A nanobody against a Polaribacter SPOR domain-containing protein

The target was a SPOR domain-containing protein from Polaribacter, possibly represented here by a single domain. The nanobody's site spanned two helical stretches and the loop residues following each. Nothing was tested at the bench: all structures and effects on binding came from computation.

Target sequence: MKNFLFLIFMSFFFINTNSLSAQENENYLKVIAKSLPEQYLKSNSELFYTIQIGAFKNENKILDSVDNIVKTKENNLTKYRLGEFSTYEEAVEYKKMLLSVCNDAFIVPIKNGERIHIREALKLSAIL

Starting nanobody: EVQLVESGGGLVQAGGSLRLSCVASGITIGKRPMAWYRQPPGNERDWVATILSEVTAYADSVKGRFTVSRDNAKNTLYLQMNSLEPEDTATYYCWDFNGKIWGQGTLVTVSS

Predicted structure:
């Protein structure tokens, strides 16, 4: 595994049109995270979807201060995630709010505490 | 072009109520994520409430007193403010997350 995830996060701040200043991006992210409805803070389902907004070799102090942030260490990286959505469609709506400050954000399905492939998650959701 | 226009502000006694409106044009608000913010005199804009599809969230200082809603037939976002306190005095702004567009604001003054 390469150490290019820092570069992915760096490219997040270089989105042109409608880009916010660095301070505005930080403030906007904090509001989006703080405004996460209570029903999406913790899912009761064995399968839920979360939004990963960053992954770093070391902790990111800005993301550490974000309300409702969930840190997970996987594969020698600290991963930063927001929300626990019971449906893919709800996760998509929340991700849309993040697009201008986190263009590289993506949906991560979690089953029984472990990341699974999106194809598998969508198949399980269709059964349930 | 997209425009958000707030209205319904004014002077009200503590304990009173107001309903703010935000009429959108150039977009259909539908299920778009939208919010209310407020800017107290001499301070920064603070988040008040968000509506995301059909689900709402509120700042702790307004929970139980304020209700955000929308009427898609009128393309309008609402903020019902009850049990108003002097600390609620601010210019209230409507925000469209997707378009990153503010309204012009409506002033609410709550007297003691």
């Amino acid at each position: 595994m390469k150490n290019f995830l820092f570069l992915i996060f760096m490219s997040f701040f270089f989105i042109n049109t409608n880009s916010l200043s660095a301070q505005e991006n930080e403030n906007y992210l904090k509001v989006i995270a703080k405004s996460l409805p209570e029903q999406y803070l913790k899912s009761n389902s064995e399968l839920f979807y979360t939004i990963q907004i960053g992954a770093f070799k070391n902790e990111n102090k800005i993301l550490d201060s974000v309300d409702n942030i969930v840190k997970t260490k996987e594969n020698n990286l600290t991963k930063y995630r927001l929300g626990e959505f019971s449906t893919y469609e709800e996760a998509v709506e929340y991700k849309k709010m993040l697009l201008s400050v986190c263009n590289d954000a993506f949906i991560v399905p979690i089953k029984n505490g472990e990341r699974i492939h999106i194809r598998e998650a969508l198949k399980l959701s269709a059964i349930l | 072009e997209v425009q958000l226009v707030e209205s319904g502000g004014g002077l009200v006694q503590a304990g009173g109520s107001l309903r703010l409106s935000c009429v959108a044009s150039g977009i259909t608000i539908g299920k778009r994520p939208m919010a209310w913010y407020r800017q107290p005199p001499g301070n920064e804009r603070d988040w008040v409430a968000t509506i995301l599809s059909e689900v709402t969230a509120y700042a702790d200082s307004v929970k139980g007193r304020f209700t955000v809603s929308r009427d898609n037939a009128k393309n309008t976002l609402y903020l019902q403010m009850n049990s108003l306190e002097p600390e609620d005095t601010a210019t209230y702004y409507c925000w469209d997350f997707n378009g990153k567009i503010w309204g012009q604001g409506t002033l609410v003054t709550v007297s003691s």

Residues are numbered sequentially along each chain, without an antibody numbering scheme. At the start, the binder's framework W47 and CDR2 T50 lay against the target stretch from V31 to S35, while the rest of CDR2 reached the P37–Y40 loop and helical E93 and Y94. P33 in CDR1 met target M97, and CDR3 covered target Y28, I32, M97 and S100. Every replacement was made in the binder, on the current lead, initially the starting design.

1. The first candidate was V55G+F97E. V55 in CDR2 had rested on target P37, Q39 and Y40, and F97 in CDR3 on I32 and M97. It ranked far lower, with no reliable binding geometry. Stripping away one side chain and putting a charge against a greasy patch could each have hurt.

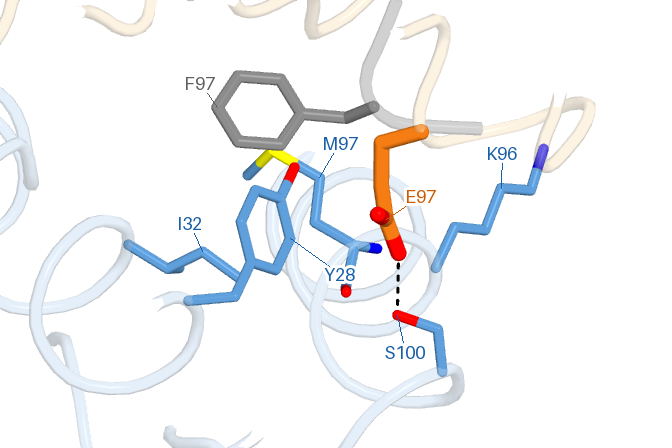
F97E near target Y28, I32 and M97, with the old side chain gray, the new one orange and target residues blue. Dashes in these pictures mark polar contacts in a single prediction; the description keeps to bonds found in a majority of the models.

2. V55S+F97E again replaced the valine on the target's P37 loop and the phenylalanine on I32 and M97. Predicted binding was much weaker, and the placement uncertain. Serine in place of glycine brought no rescue, which cast suspicion on the shared glutamate without isolating it.

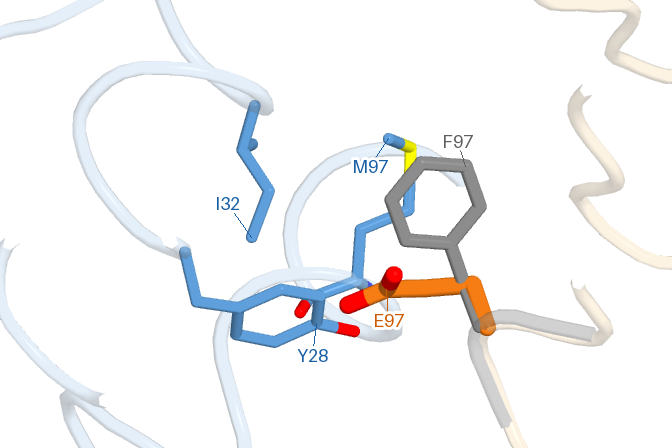
F97E near target Y28, I32 and M97, with the variant laid onto the earlier pose.

3. L52M+T56F altered CDR2, where L52 had contacted target Y40, E93 and Y94, and T56 had only grazed P37. This candidate ranked lower and could not be positioned with confidence. A more flexible methionine or a bulky ring beside the loop might have been responsible.

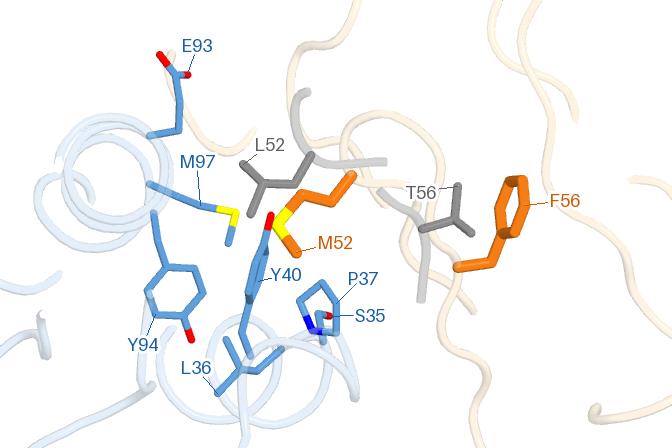
L52M+T56F with target P37, Y40, E93 and Y94.

4. In A57Y+K100I, the CDR2 alanine had sat against target S35 and P37, and the CDR3 lysine against S100. The ranking fell a long way, and no dependable pose emerged. Tyrosine may have been too broad for its spot, though the lost lysine could also have mattered.

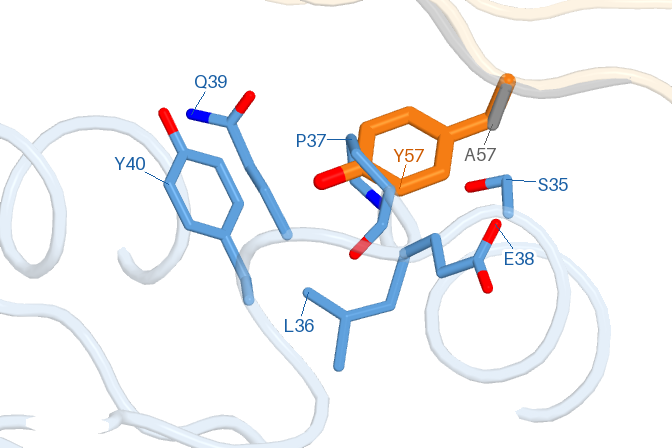
A57Y near target S35 and P37, with the variant laid onto the earlier pose.

5. V55L lengthened the side chain lying on target P37, Q39 and Y40 by one carbon. Predicted binding was weaker, with the nanobody's position unresolved. Extra aliphatic bulk alone apparently did not suit this partly polar loop.

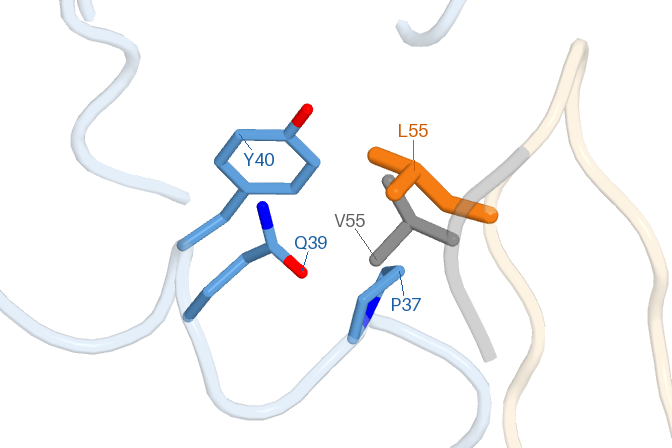
V55L beside target P37, Q39 and Y40.

6. W95Y exchanged the CDR3 tryptophan that leaned on target Y28 for another aromatic. The candidate ranked below the current lead and lacked a trustworthy pose. Tyrosine's smaller ring probably offered Y28 less surface than the indole had.

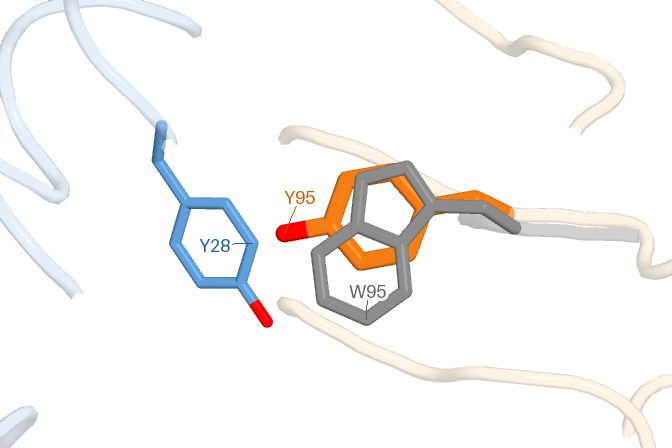
W95Y beside target Y28.

7. F97R put arginine in place of the ring touching target I32 and M97. Predicted binding weakened sharply, and no convincing arrangement was found. As a lone replacement, it showed that this position mattered. Together with the glutamate candidates, it suggested that the nonpolar patch disfavored either charge.

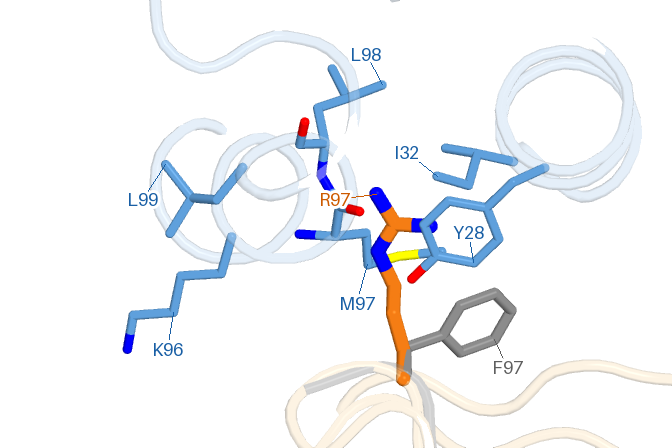
F97R near target I32, K96 and M97, with the variant laid onto the earlier pose.

8. N98D made an acid of a CDR3 residue that had just brushed target K96. It ranked lower, and its docking was uncertain. A salt bridge to the lysine was chemically plausible, but the contacts did not explain the result.

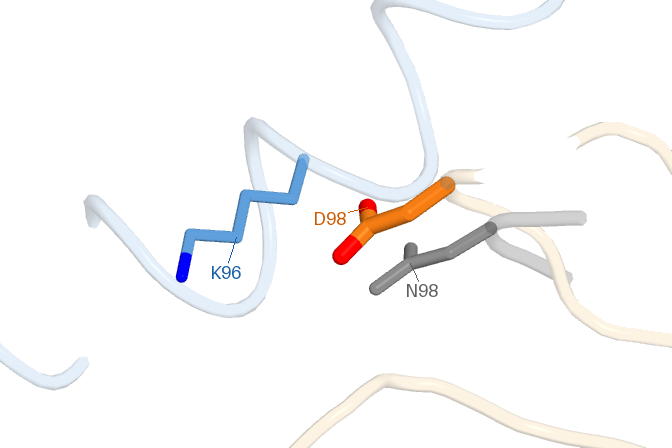
N98D near target K96.

9. A57K introduced a long, charged side chain where alanine had met target S35 and P37. The candidate ranked far below the current lead, without a settled pose. Lysine's charge was probably costly to bury there, and nearby target K34 may have repelled it.

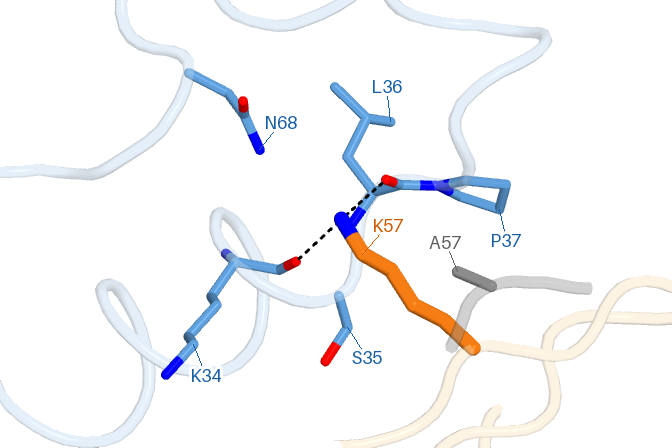
A57K with target K34, S35 and P37.

10. L52F+V55H placed two rings in CDR2, replacing the leucine on target Y40, E93 and Y94 and the valine on P37, Q39 and Y40. Predicted binding was stronger, and this became the current lead. F52 kept the leucine's partners and added P37, F85 and M97, while H55 kept the valine's. The phenyl ring seemed to bridge loop and helix more fully, although neither replacement was tried alone.

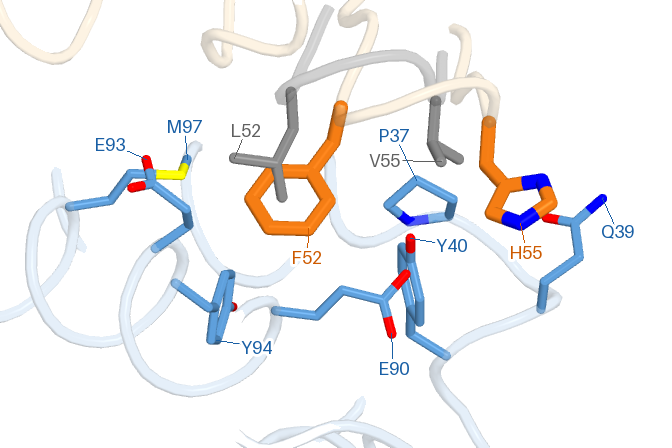
L52F+V55H with target P37, Q39, Y40, E93, Y94 and M97.

11. F52I+W95Q removed two aromatics: F52, spanning the target from P37 and Y40 to Y94 and M97, and W95, on Y28. It ranked much lower. In a shifted pose, I52 held only Y94 and M97, and Q95 scarcely reached Y28. Binder H55 gained hydrogen bonds to target Q39 and Y40, as did binder N98 to the M97 backbone, but these apparently could not offset the lost packing.

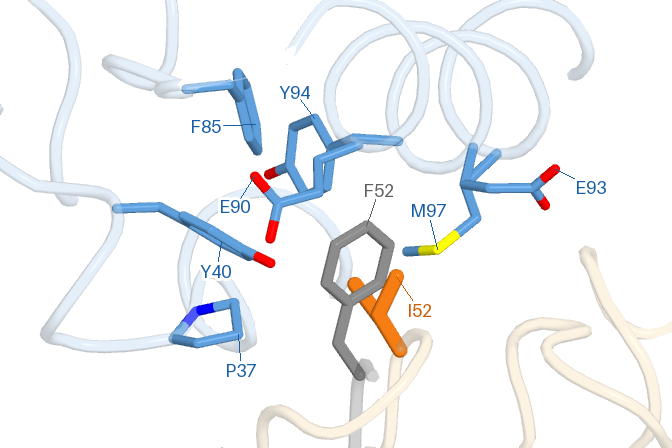
F52I with target P37, Y40, F85, Y94 and M97.

12. A57L enlarged an alanine that, in the current lead, touched only target S35. The candidate ranked higher and took over as the current lead. L57 reached both S35 and P37, and the pose shifted. Binder T50 gained a hydrogen bond to S35, P33 met K96 and S53 met E93, while W47 lost its contact with S35, F52 with Y40 and H55 with Q39. A medium-sized nonpolar side chain probably filled space that charged lysine had not suited, though the resettling may also have helped.

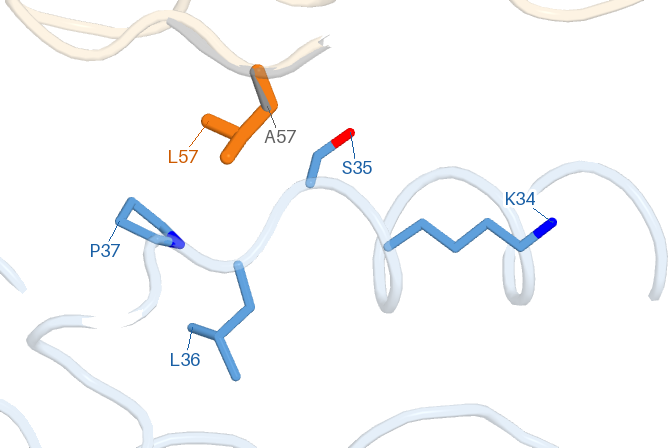
A57L with target S35 and P37, with the old binder laid onto the new pose.

13. H55T+L57G shortened two side chains along the target loop. H55 had packed against P37 and Y40 and hydrogen-bonded to Y40, while L57 had covered S35 and P37. Predicted binding was far weaker, and the complex poorly defined. Together the replacements likely removed much of CDR2's hold on the loop.

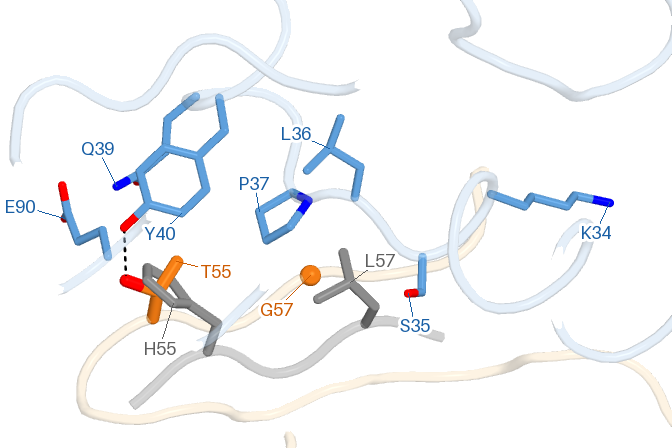
H55T+L57G with target S35, P37, Q39 and Y40.

14. F52I+K100R changed the ring contacting target P37, E93, Y94 and M97, and the lysine beside S100. The ranking dropped steeply, with no secure placement. Both candidates carrying I52 had thus fared poorly, consistent with a need for the ring, but each had included a second replacement.

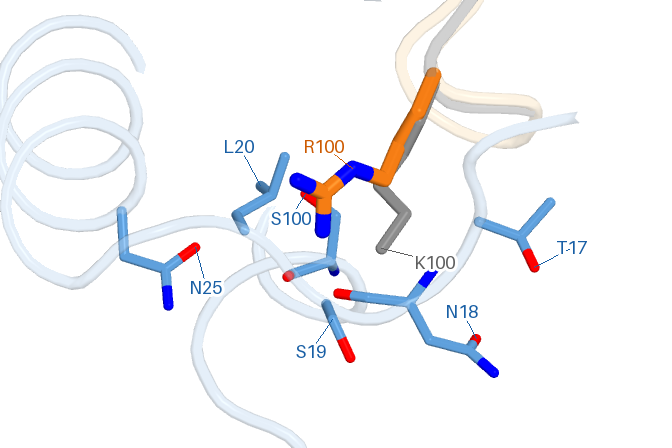
K100R near target N18 and S100, with the variant laid onto the earlier pose.

15. S53R put a positive charge in CDR2 where serine had touched target E93. This candidate ranked far lower. R53 only skimmed E90 and E93, forming no salt bridge. Binder H55 regained Q39, but P33 lost K96 and W95 lost Y28. The long side chain may have disturbed packing elsewhere while earning little from the acids.

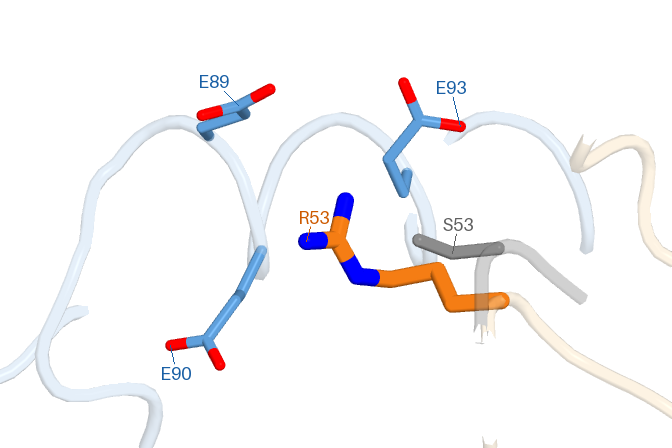
S53R near target E89, E90 and E93.

16. K31R+L57Y replaced a CDR1 lysine in glancing contact with target E93 and the leucine on S35 and P37. Predicted binding fell markedly, and the pose could not be pinned down. Tyrosine at 57 had now featured in two poor candidates, hinting at crowding, although it was never tried alone.

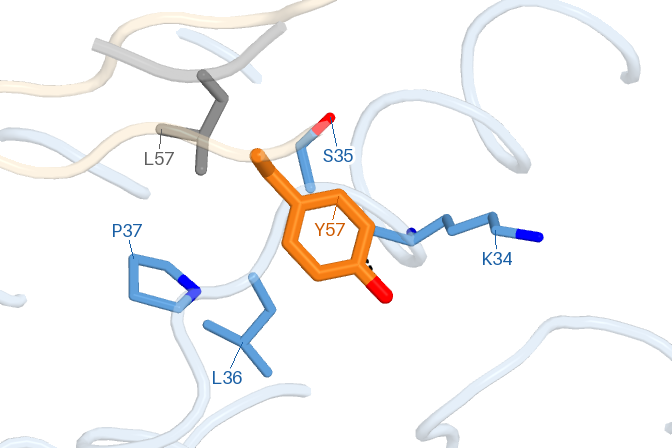
L57Y with target K34, S35, L36 and P37.

17. I101P changed a CDR3 residue with no consistent target contact. The candidate ranked much lower and had no reliable pose. Contacts offered no explanation, but proline may have distorted the backbone supporting neighboring binder residues K100 and W102.

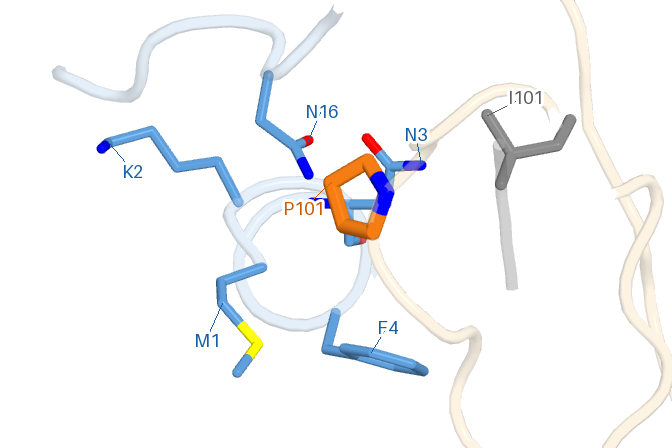
I101P with target M1, K2, N3 and F4, with the variant laid onto the earlier pose.

The best design was candidate 12, carrying L52F+V55H+A57L. It ranked far higher than the start, and its interface was predicted with moderate confidence.

Final nanobody: EVQLVESGGGLVQAGGSLRLSCVASGITIGKRPMAWYRQPPGNERDWVATIFSEHTLYADSVKGRFTVSRDNAKNTLYLQMNSLEPEDTATYYCWDFNGKIWGQGTLVTVSS

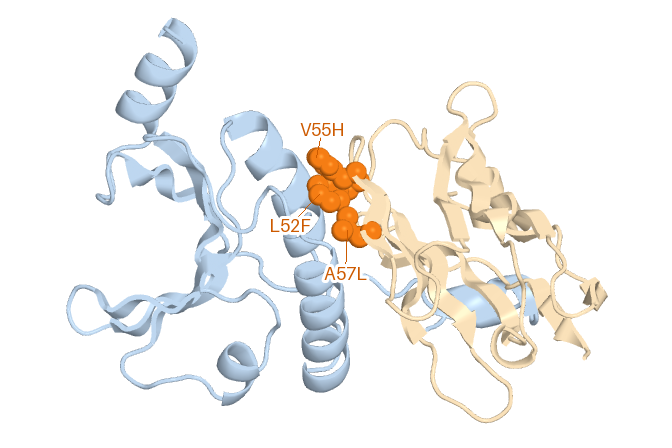
The final complex, with the target pale blue, the binder pale orange and side chains differing from the start as orange spheres.

For this target, the predictions favored broad, mostly nonpolar packing with a few hydrogen bonds. In CDR2, that meant phenylalanine at 52 across target P37, E93, Y94 and M97, paired with histidine at 55 bonding to Y40, and leucine at 57 over S35 and P37. Small polar residues completed the face, with binder T50 bonding to S35 and S53 resting on E93. In CDR3, the predictions favored keeping W95 on target Y28 and F97 on I32 and M97. Binder P33 and framework Y37, W47 and W102 also packed against the helices but were never varied, and K100, on target S100, was changed only in pairs.

The predictions argued against shrinking the interface aromatics, against lysine and probably tyrosine at 57, against charge at 97 and against proline at 101. A nearby opposite charge on the target was not reason enough to add one to the binder, since both S53R and N98D weakened predicted binding.